# Fitting a helical minibinder to a nitrogen regulatory protein

The binder covers a surface of an alphaproteobacterial nitrogen regulatory protein where helices and loops meet a short stretch of strand, mixing hydrophobic side chains with charged ones. Two helices of the 90-residue binder lie across it.

Target sequence: MTIDELLSPEHVSVGVRASGKPMLLEDLARRAGQAFDLDAATVRMALERREALGSTGVGDGIALPHTRLDSVQRPRGILLRLRDALDFDAIDERPVDLVFLLLLPATPKGTQLNALTCVARRMRSPETAAAMRAARDAVALYAIMRSGEPVR

Starting binder: QRRRRQYRRRARRIMQYYLGKLRNYYFQIKDIIVLIDFQLQRIRRNPTRRRRRFLRKLQQQLRRLLRQFAQTYKSFVSFKKRFYRKFFQQ

Predicted starting complex, target first:
């Protein structure tokens, strides 16, 4: 499974503002509801339930909020770069400025099993994350996420 | 008769509920393992006490999910035993 199978350029945004973790999760749910024709309240509750298990802020300013939903037929992604890093209760206590929401089918098939691995592996690279933070706009941010290489 | 068919349909729905929950926990557990692998790769490249502490936080999430899975599995087995006892009564 490749990044362009789960992320469309129109679902990438930069300069995003949120007043805190609860508002960011609500904003992600609204975006997902509009982008994927989902019930935003259902998405928000599922994300909150996943976060209650423990933060999806995986370190180095990166959060990978994710949840599984019966209403999702294939992996669906939203990539945000925040204007200001915010406290996401990340495991390394570092504020988060790169957020990749991943909505997953409850019963994945074939290459869908690898969706979260694909995203996590791409964002784990410090070089890729630095390039994402330096990207001029959402088009550049998408291109870096899709390829894993800095735009030159 | 109709009462027996209704009990069998209800039992089948309850079994499907348990199987659905167990499947959901299974994939959530796999998702946590992806995040654990994320940290293991970072530790291999730059081992520090801080990064090992972060790994333990993810392992705590995994243990919580494993407990939830085990509780649900125990309830499922108990329900199945009650259902089979009714079928073995002569």
């Amino acid at each position: 499974m490749t990044i362009d199978e789960l992320l469309s350029p129109e679902h990438v945004s930069v300069g995003v503002r949120a007043s805190g973790k609860p508002m960011l999760l609500e904003d992600l749910a609204r975006r997902a509801g509009q982008a994927f024709d989902l019930d935003a309240a259902t998405v928000r509750m599922a994300l909150e339930r996943r976060e209650a298990l423990g933060s999806t802020g995986v370190g180095d300013g990166i959060a990978l909020p994710h949840t599984r939903l019966d209403s999702v037929q294939r992996p669906r992604g939203i990539l945000l770069r925040l204007r200001d890093a915010l406290d996401f209760d990340a495991i390394d206590e570092r504020p988060v400025d790169l957020v990749f929401l991943l909505l997953l089918p409850a019963t994945p098939k074939g290459t869908q099993l690898n969706a979260l691995t694909c995203v996590a592996r791409r964002m784990r690279s410090p070089e890729t994350a630095a390039a994402m933070r330096a990207a001029r706009d959402a088009v550049a941010l998408y291109a870096i996420m899709r390829s894993g290489e800095p735009v030159r | 008769q109709r009462r027996r068919r209704q009990y069998r349909r209800r039992a089948r729905r309850i079994m499907q509920y348990y199987l659905g929950k167990l499947r959901n926990y299974y994939f959530q557990i796999k998702d946590i393992i992806v995040l654990i692998d994320f940290q293991l790769q970072r530790i291999r490249r730059n081992p520090t006490r801080r990064r090992r502490r972060f790994l333990r936080k993810l392992q705590q999430q995994l243990r919580r999910l494993l407990r939830q899975f085990a509780q649900t599995y125990k309830s499922f087995v108990s329900f199945k035993k009650r259902f089979y006892r009714k079928f073995f009564q002569q």

All structures here are computed, so every effect on binding is a prediction rather than a measurement. Each trial makes replacements in the best design so far, the parent, and is compared with it.

## Trial 1: F54Y

Put simply, F54Y is predicted to make the binder stick much less tightly. Phe54, on the binder's second helix, rests against the target's loop residues Ile91 and Asp92. Tyrosine keeps only Ile91, and the binder's Leu35 loses target Val58, suggesting that the added hydroxyl disturbs the fit.

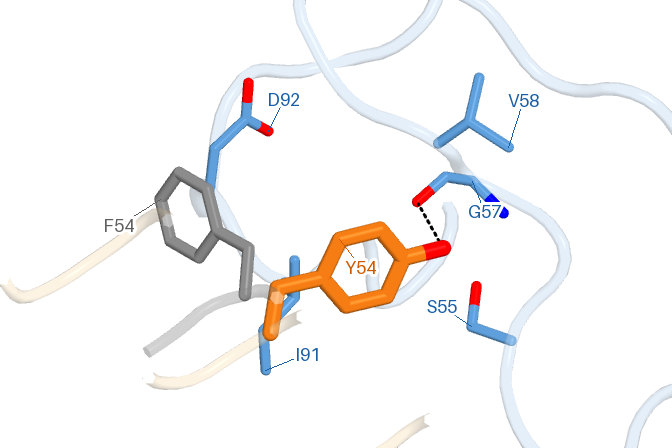
F54Y near target Ile91 and Asp92, with the old side chain gray, the new one orange and target residues blue. In every panel, a dashed line is a polar contact in that particular model; the discussion ignores those that don't recur across predictions.

## Trial 2: N24V/D31P/L35Y/Q41D

This variant's predicted affinity falls sharply, and it has no reliable placement on the target. All four replacements lie in the first helix. Proline removes Asp31's salt bridge to target Arg68 and probably distorts the helix, though the other replacements may contribute.

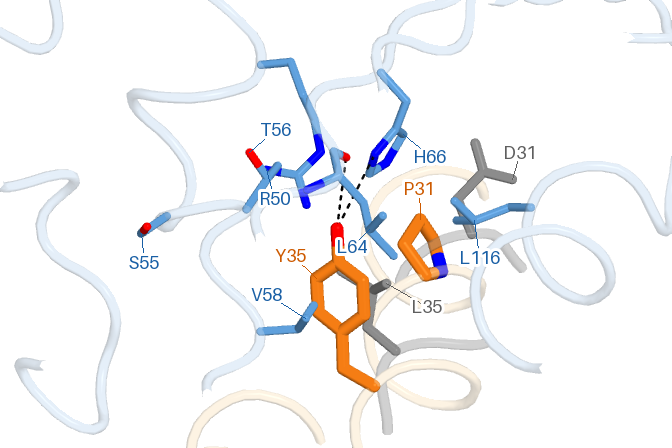
L35Y and D31P near target Val58, His66 and Leu116.

## Trial 3: L35F/F38P/R42K/Q61F

With these replacements, the modeled grip is far worse, and the binding geometry becomes uncertain. Phe38 normally lies against target Val58, Ala120 and Arg124. Trading that ring for a helix-breaking proline is a plausible cause, but it is not tested separately.

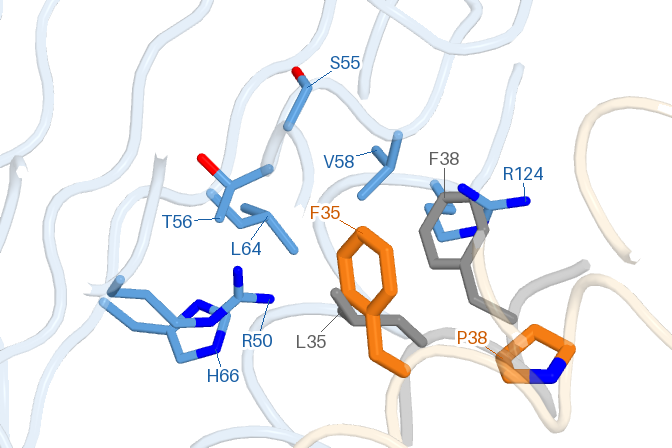
L35F and F38P near target Val58 and Arg124.

## Trial 4: Q61L

For Q61L, predicted binding is lower. Gln61, on the second helix, hydrogen-bonds to the target's Arg50 and Ser55 backbone. Leucine still touches target Leu53 but cannot make those bonds, which likely explains some of the loss.

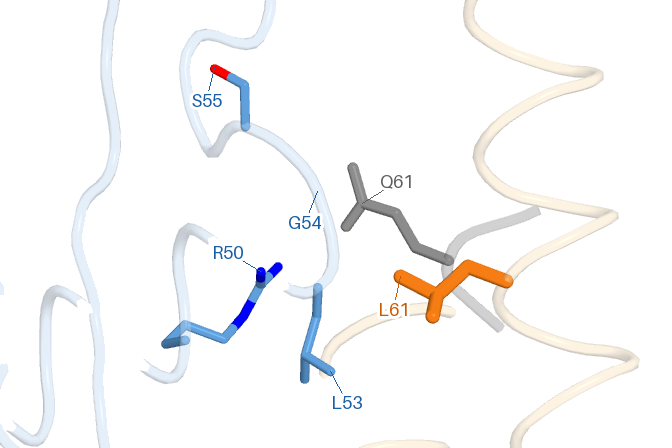
Q61L beside target Arg50, Leu53 and Ser55.

## Trial 5: L35I

L35I is predicted to make the binder stick far less tightly, leaving no dependable model of the complex. Leu35 contacts target Val58. Isoleucine branches closer to the backbone and might fit this parent poorly, but the contacts do not explain so large an effect.

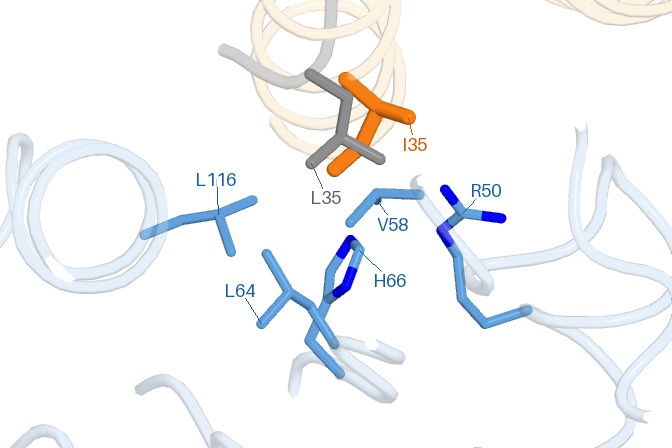
L35I near target Val58, Leu64 and His66.

## Trial 6: K30M

The K30M variant's computed affinity drops steeply, and its position on the target is unresolved. Lys30, on the first helix, only grazes target Leu113. Methionine removes a positive charge, but that faint contact offers no explanation.

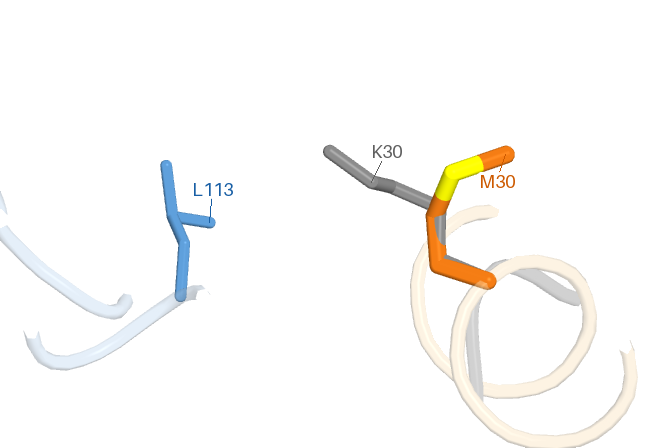
K30M beside target Leu113.

## Trial 7: F38W

With F38W, the binder is predicted to grip far better. Tryptophan keeps phenylalanine's contacts with target Val58, Ala120 and Arg124 and also reaches Ile62, Leu64 and Met123. The larger ring apparently fills a hydrophobic hollow between loop and helix more completely. This variant becomes the parent.

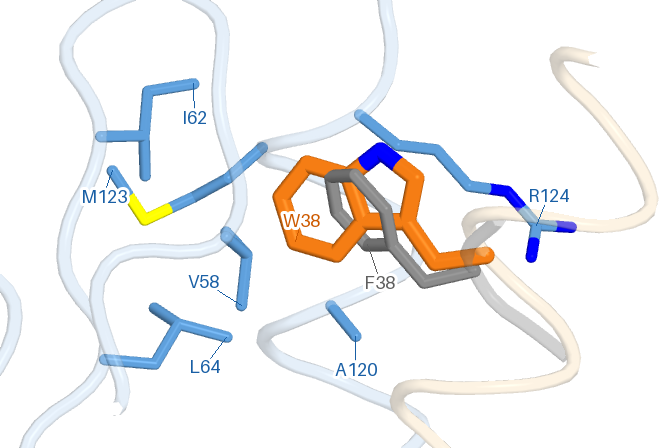
F38W among target Val58, Ile62, Leu64, Ala120, Met123 and Arg124.

## Trial 8: F27N

For F27N, modeled binding is lower. Phe27, on the first helix, spans target Arg68, Pro108 and Leu113. The smaller, polar asparagine touches only Arg68, so the likely cost is lost hydrophobic cover.

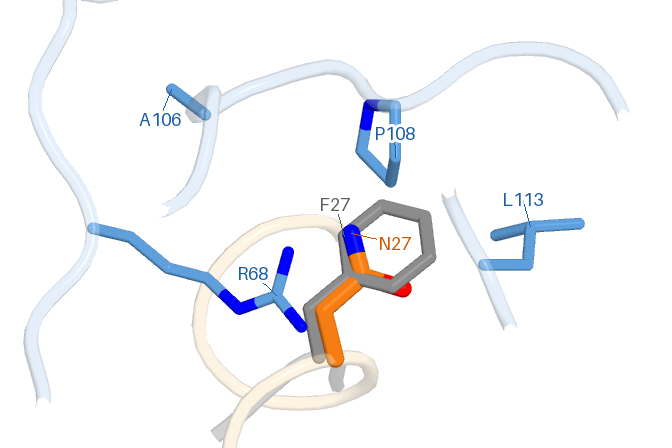
F27N near target Arg68, Pro108 and Leu113.

## Trial 9: L58Y

Put simply, L58Y is expected to leave the binder sticking about as before. Tyrosine keeps this second-helix position against target Ile91 and gains a hydrogen bond to the Ser55 backbone. The binder's Gln61 loses its own bond there, so the changes may cancel. The parent stays.

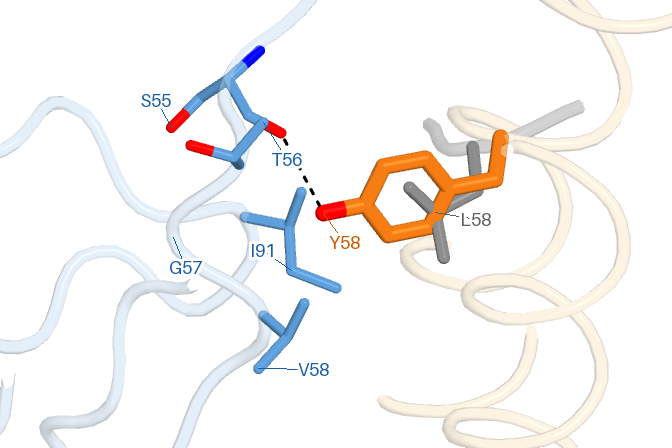
L58Y near target Ser55 and Ile91.

## Trial 10: R23E/L35I/W38Y/K57N

This variant's predicted affinity decreases. Tyr38 no longer reaches target Ile62, Leu64 or Met123, while Glu23 and Asn57 lose hydrogen bonds to Thr107 and the Ile91 backbone, respectively. Any of these could matter. Ile35 does contact Val58 here, so isoleucine can fit in some backgrounds.

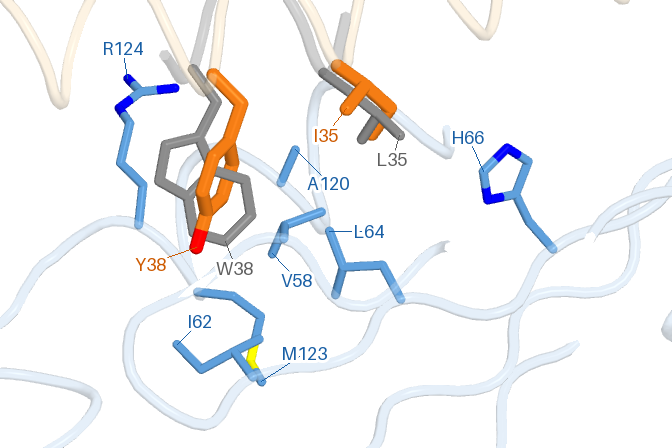
W38Y and L35I near target Val58, Ile62, Leu64 and Met123.

## Trial 11: R42H

With R42H, the computed grip is much worse. Arg42, late in the first helix, forms a salt bridge with target Asp60 and a hydrogen bond to the Val58 backbone. The shorter, mostly neutral histidine only touches and hydrogen-bonds to Asp60, apparently a poor substitute in this parent.

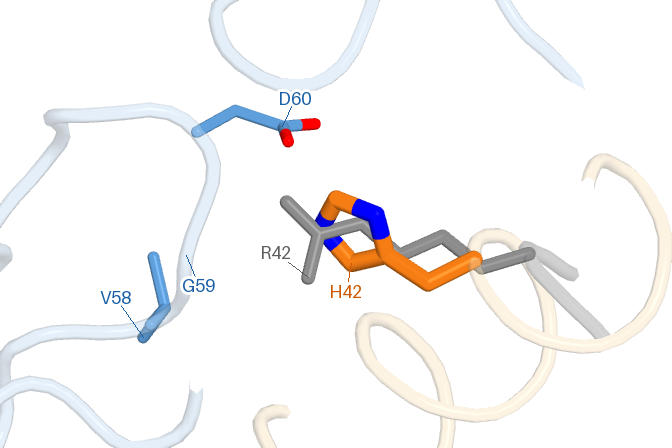
R42H beside target Val58, Gly59 and Asp60.

## Trial 12: V34Y

For V34Y, predicted binding is far lower, and no convincing docked arrangement emerges. Val34 sits against Leu116 and Thr117 on a target helix, where tyrosine's ring is probably too bulky.

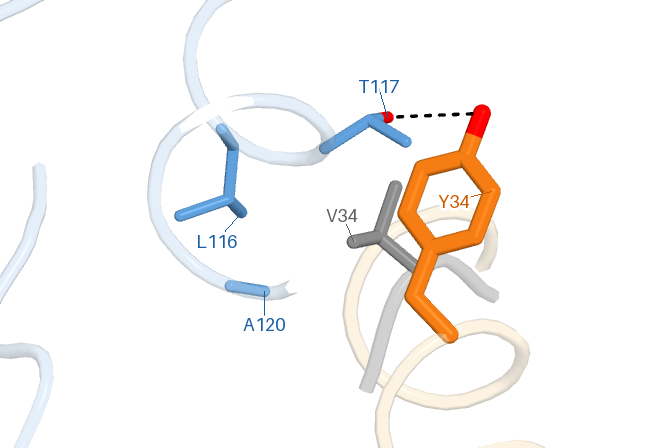
V34Y against target Leu116, Thr117 and Ala120.

## Trial 13: D31E

D31E is predicted to make the binder stick much less tightly. Glutamate keeps the charge and still touches target His66 and Leu116, but loses the Arg68 salt bridge as other contacts rearrange. Side-chain length seems to matter here as well as charge.

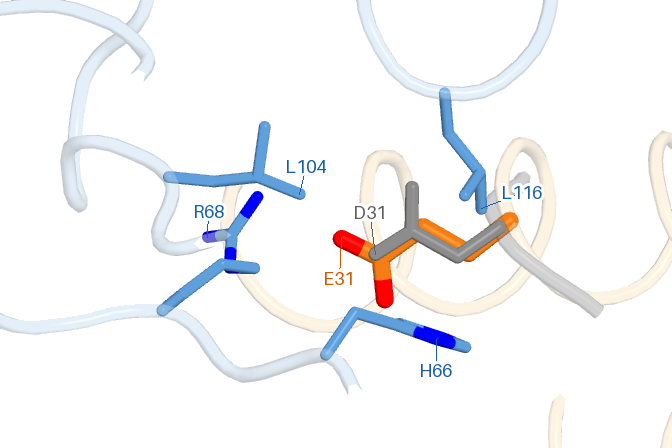
D31E near target His66, Arg68 and Leu116.

## Trial 14: R23A/F27N/L35F/D37E

This variant's modeled affinity decreases. Ala23 gives up target Thr107, Phe35 adds contact with Thr56, and Glu37 pairs with Arg121 instead of Arg124. Asn27 again loses Pro108 and Leu113; F27N is unfavorable alone and may account for much of the decline.

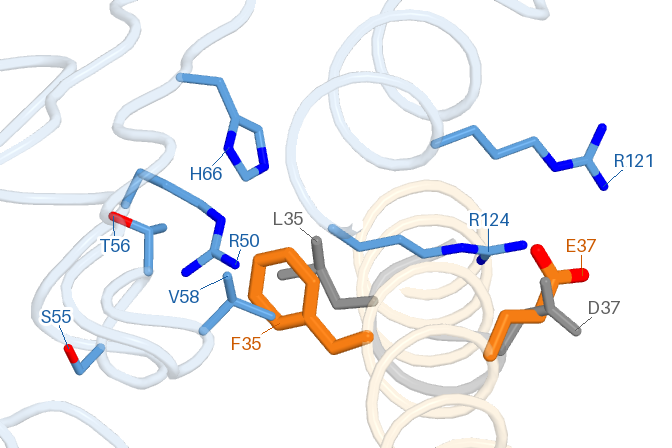
L35F and D37E near target Thr56, Val58, Arg121 and Arg124.

## Trial 15: V34L/Q41W/R42H/L58Y

With these replacements, the binder is predicted to grip better, and it shifts on the target. Gln41 only brushes target Arg124, whereas Trp41 lies along Arg124, Ser125 and Pro126. His42 leaves the Asp60 loop to touch Pro126 and hydrogen-bond to the Arg124 backbone. Leu34 keeps Leu116 and exchanges Thr117 for Ala120, while Tyr58 stays on Ile91. The binder's Asp31 switches its salt bridge from target Arg68 to Arg50.

R42H alone is strongly unfavorable, so the shift may be what gives histidine a useful role, although no single replacement can take the credit. All four carry forward into the new parent.

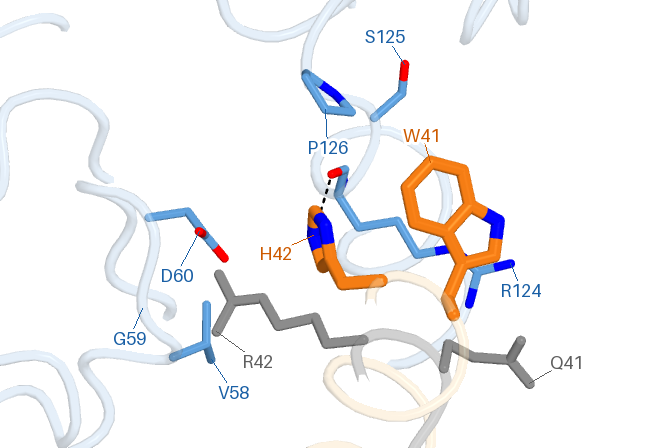
R42H and Q41W near target Asp60, Arg124, Ser125 and Pro126.

## Trial 16: R23A

For R23A, predicted binding is steady. Arg23 hydrogen-bonds to the backbone of target Ala106, whereas alanine merely skims Arg68. That peripheral bond appears dispensable, and the parent is unchanged.

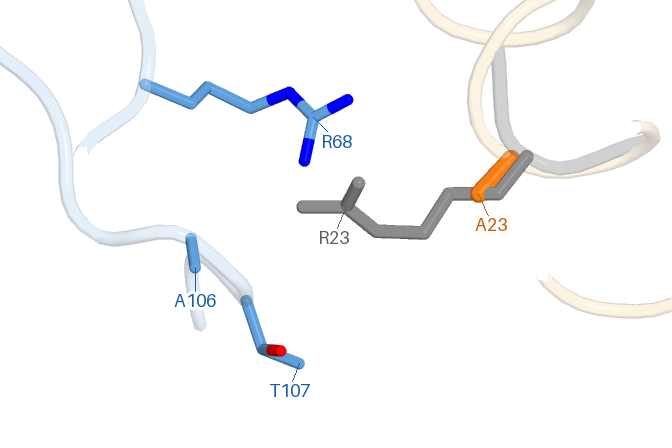
R23A near target Arg68, Ala106 and Thr107.

## Trial 17: N24D

Put simply, N24D is expected to leave the binder sticking about as tightly as before. Asn24 has no lasting target contact. Aspartate gains a salt bridge to target Arg68, but the binder's Arg23 loses its bond to Ala106, perhaps offsetting it. The replacement is not kept.

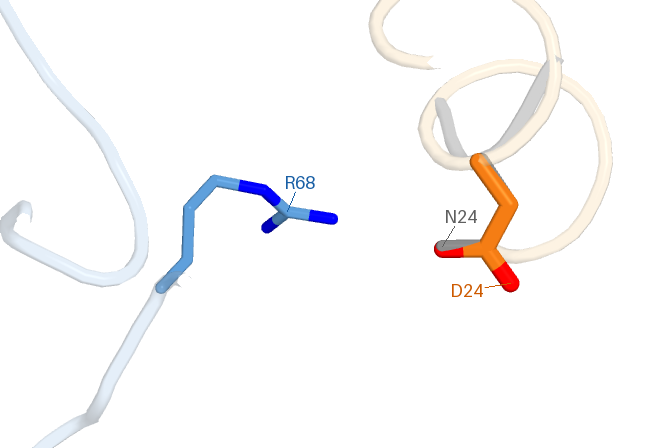
N24D beside target Arg68.

## Trial 18: Y26N/R45L/F54L/K57W

This variant's predicted affinity falls greatly. Leu45 touches target Pro126 but gives up arginine's salt bridge to Glu127. Leu54 keeps Ile91 and loses Asp92, Trp57 stays on Ile91, and Asn26 loses a faint contact with Leu113. The losses at positions 45 and 54 are plausible causes, but their shares cannot be separated.

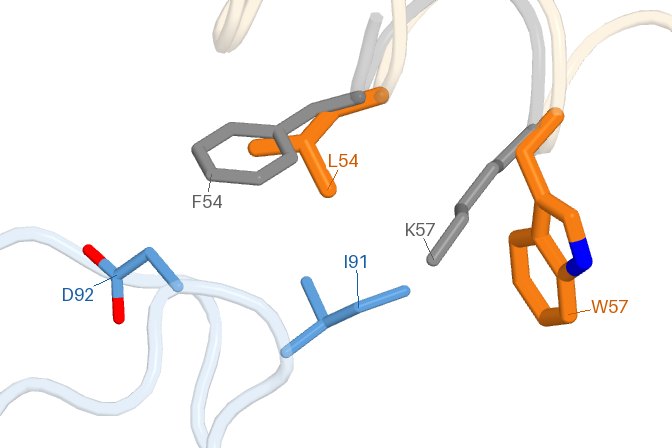
F54L and K57W beside target Ile91 and Asp92.

## What this target wants from a binder

The best design comes from trial 15 and carries V34L/F38W/Q41W/R42H/L58Y. It is predicted to bind far better than the start, with a confidently modeled interface.

Final binder: QRRRRQYRRRARRIMQYYLGKLRNYYFQIKDIILLIDWQLWHIRRNPTRRRRRFLRKYQQQLRRLLRQFAQTYKSFVSFKKRFYRKFFQQ

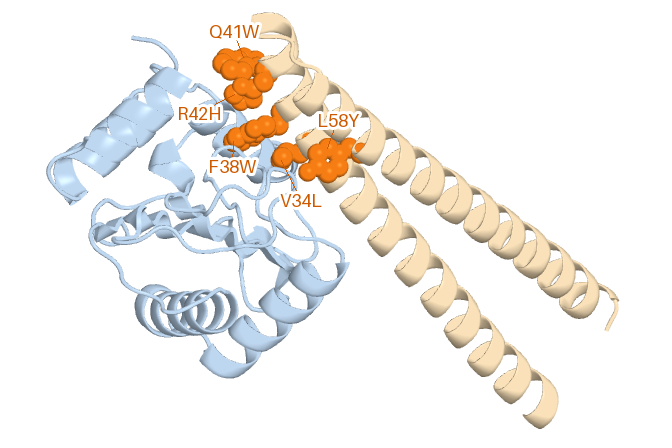
The final complex, with the target pale blue, the binder pale orange and side chains that differ from the start as orange spheres.

The predictions favor a hydrophobic face on the binder's first helix. The clearest preference is tryptophan at 38, between the target's Val58 loop and the helix bearing Ala120 and Met123. Around it they favor Phe27 against target Pro108, leucine at 35 against Val58, and a modest aliphatic side chain at 34 against Leu116. Trp41 and His42 extend the interface to target Pro126, but are supported only as part of their combination; before the shift, position 42 prefers arginine.

Complementary charges border this face: the binder's Asp31 pairs with target Arg50, Asp37 with Arg121 and Arg124, Arg45 with Glu127, and Arg51 with Asp60. On the second helix, the predictions favor phenylalanine at 54 against target Ile91 and Asp92, and accept leucine or tyrosine at 58. Binder positions 23 and 24 look forgiving.

The models argue against tyrosine at 34 or 54, asparagine at 27, methionine at 30, leucine at 61 and, less directly, proline within the first helix. Even conservative replacements such as D31E and L35I can be costly, so each needs judging in the parent that will carry it.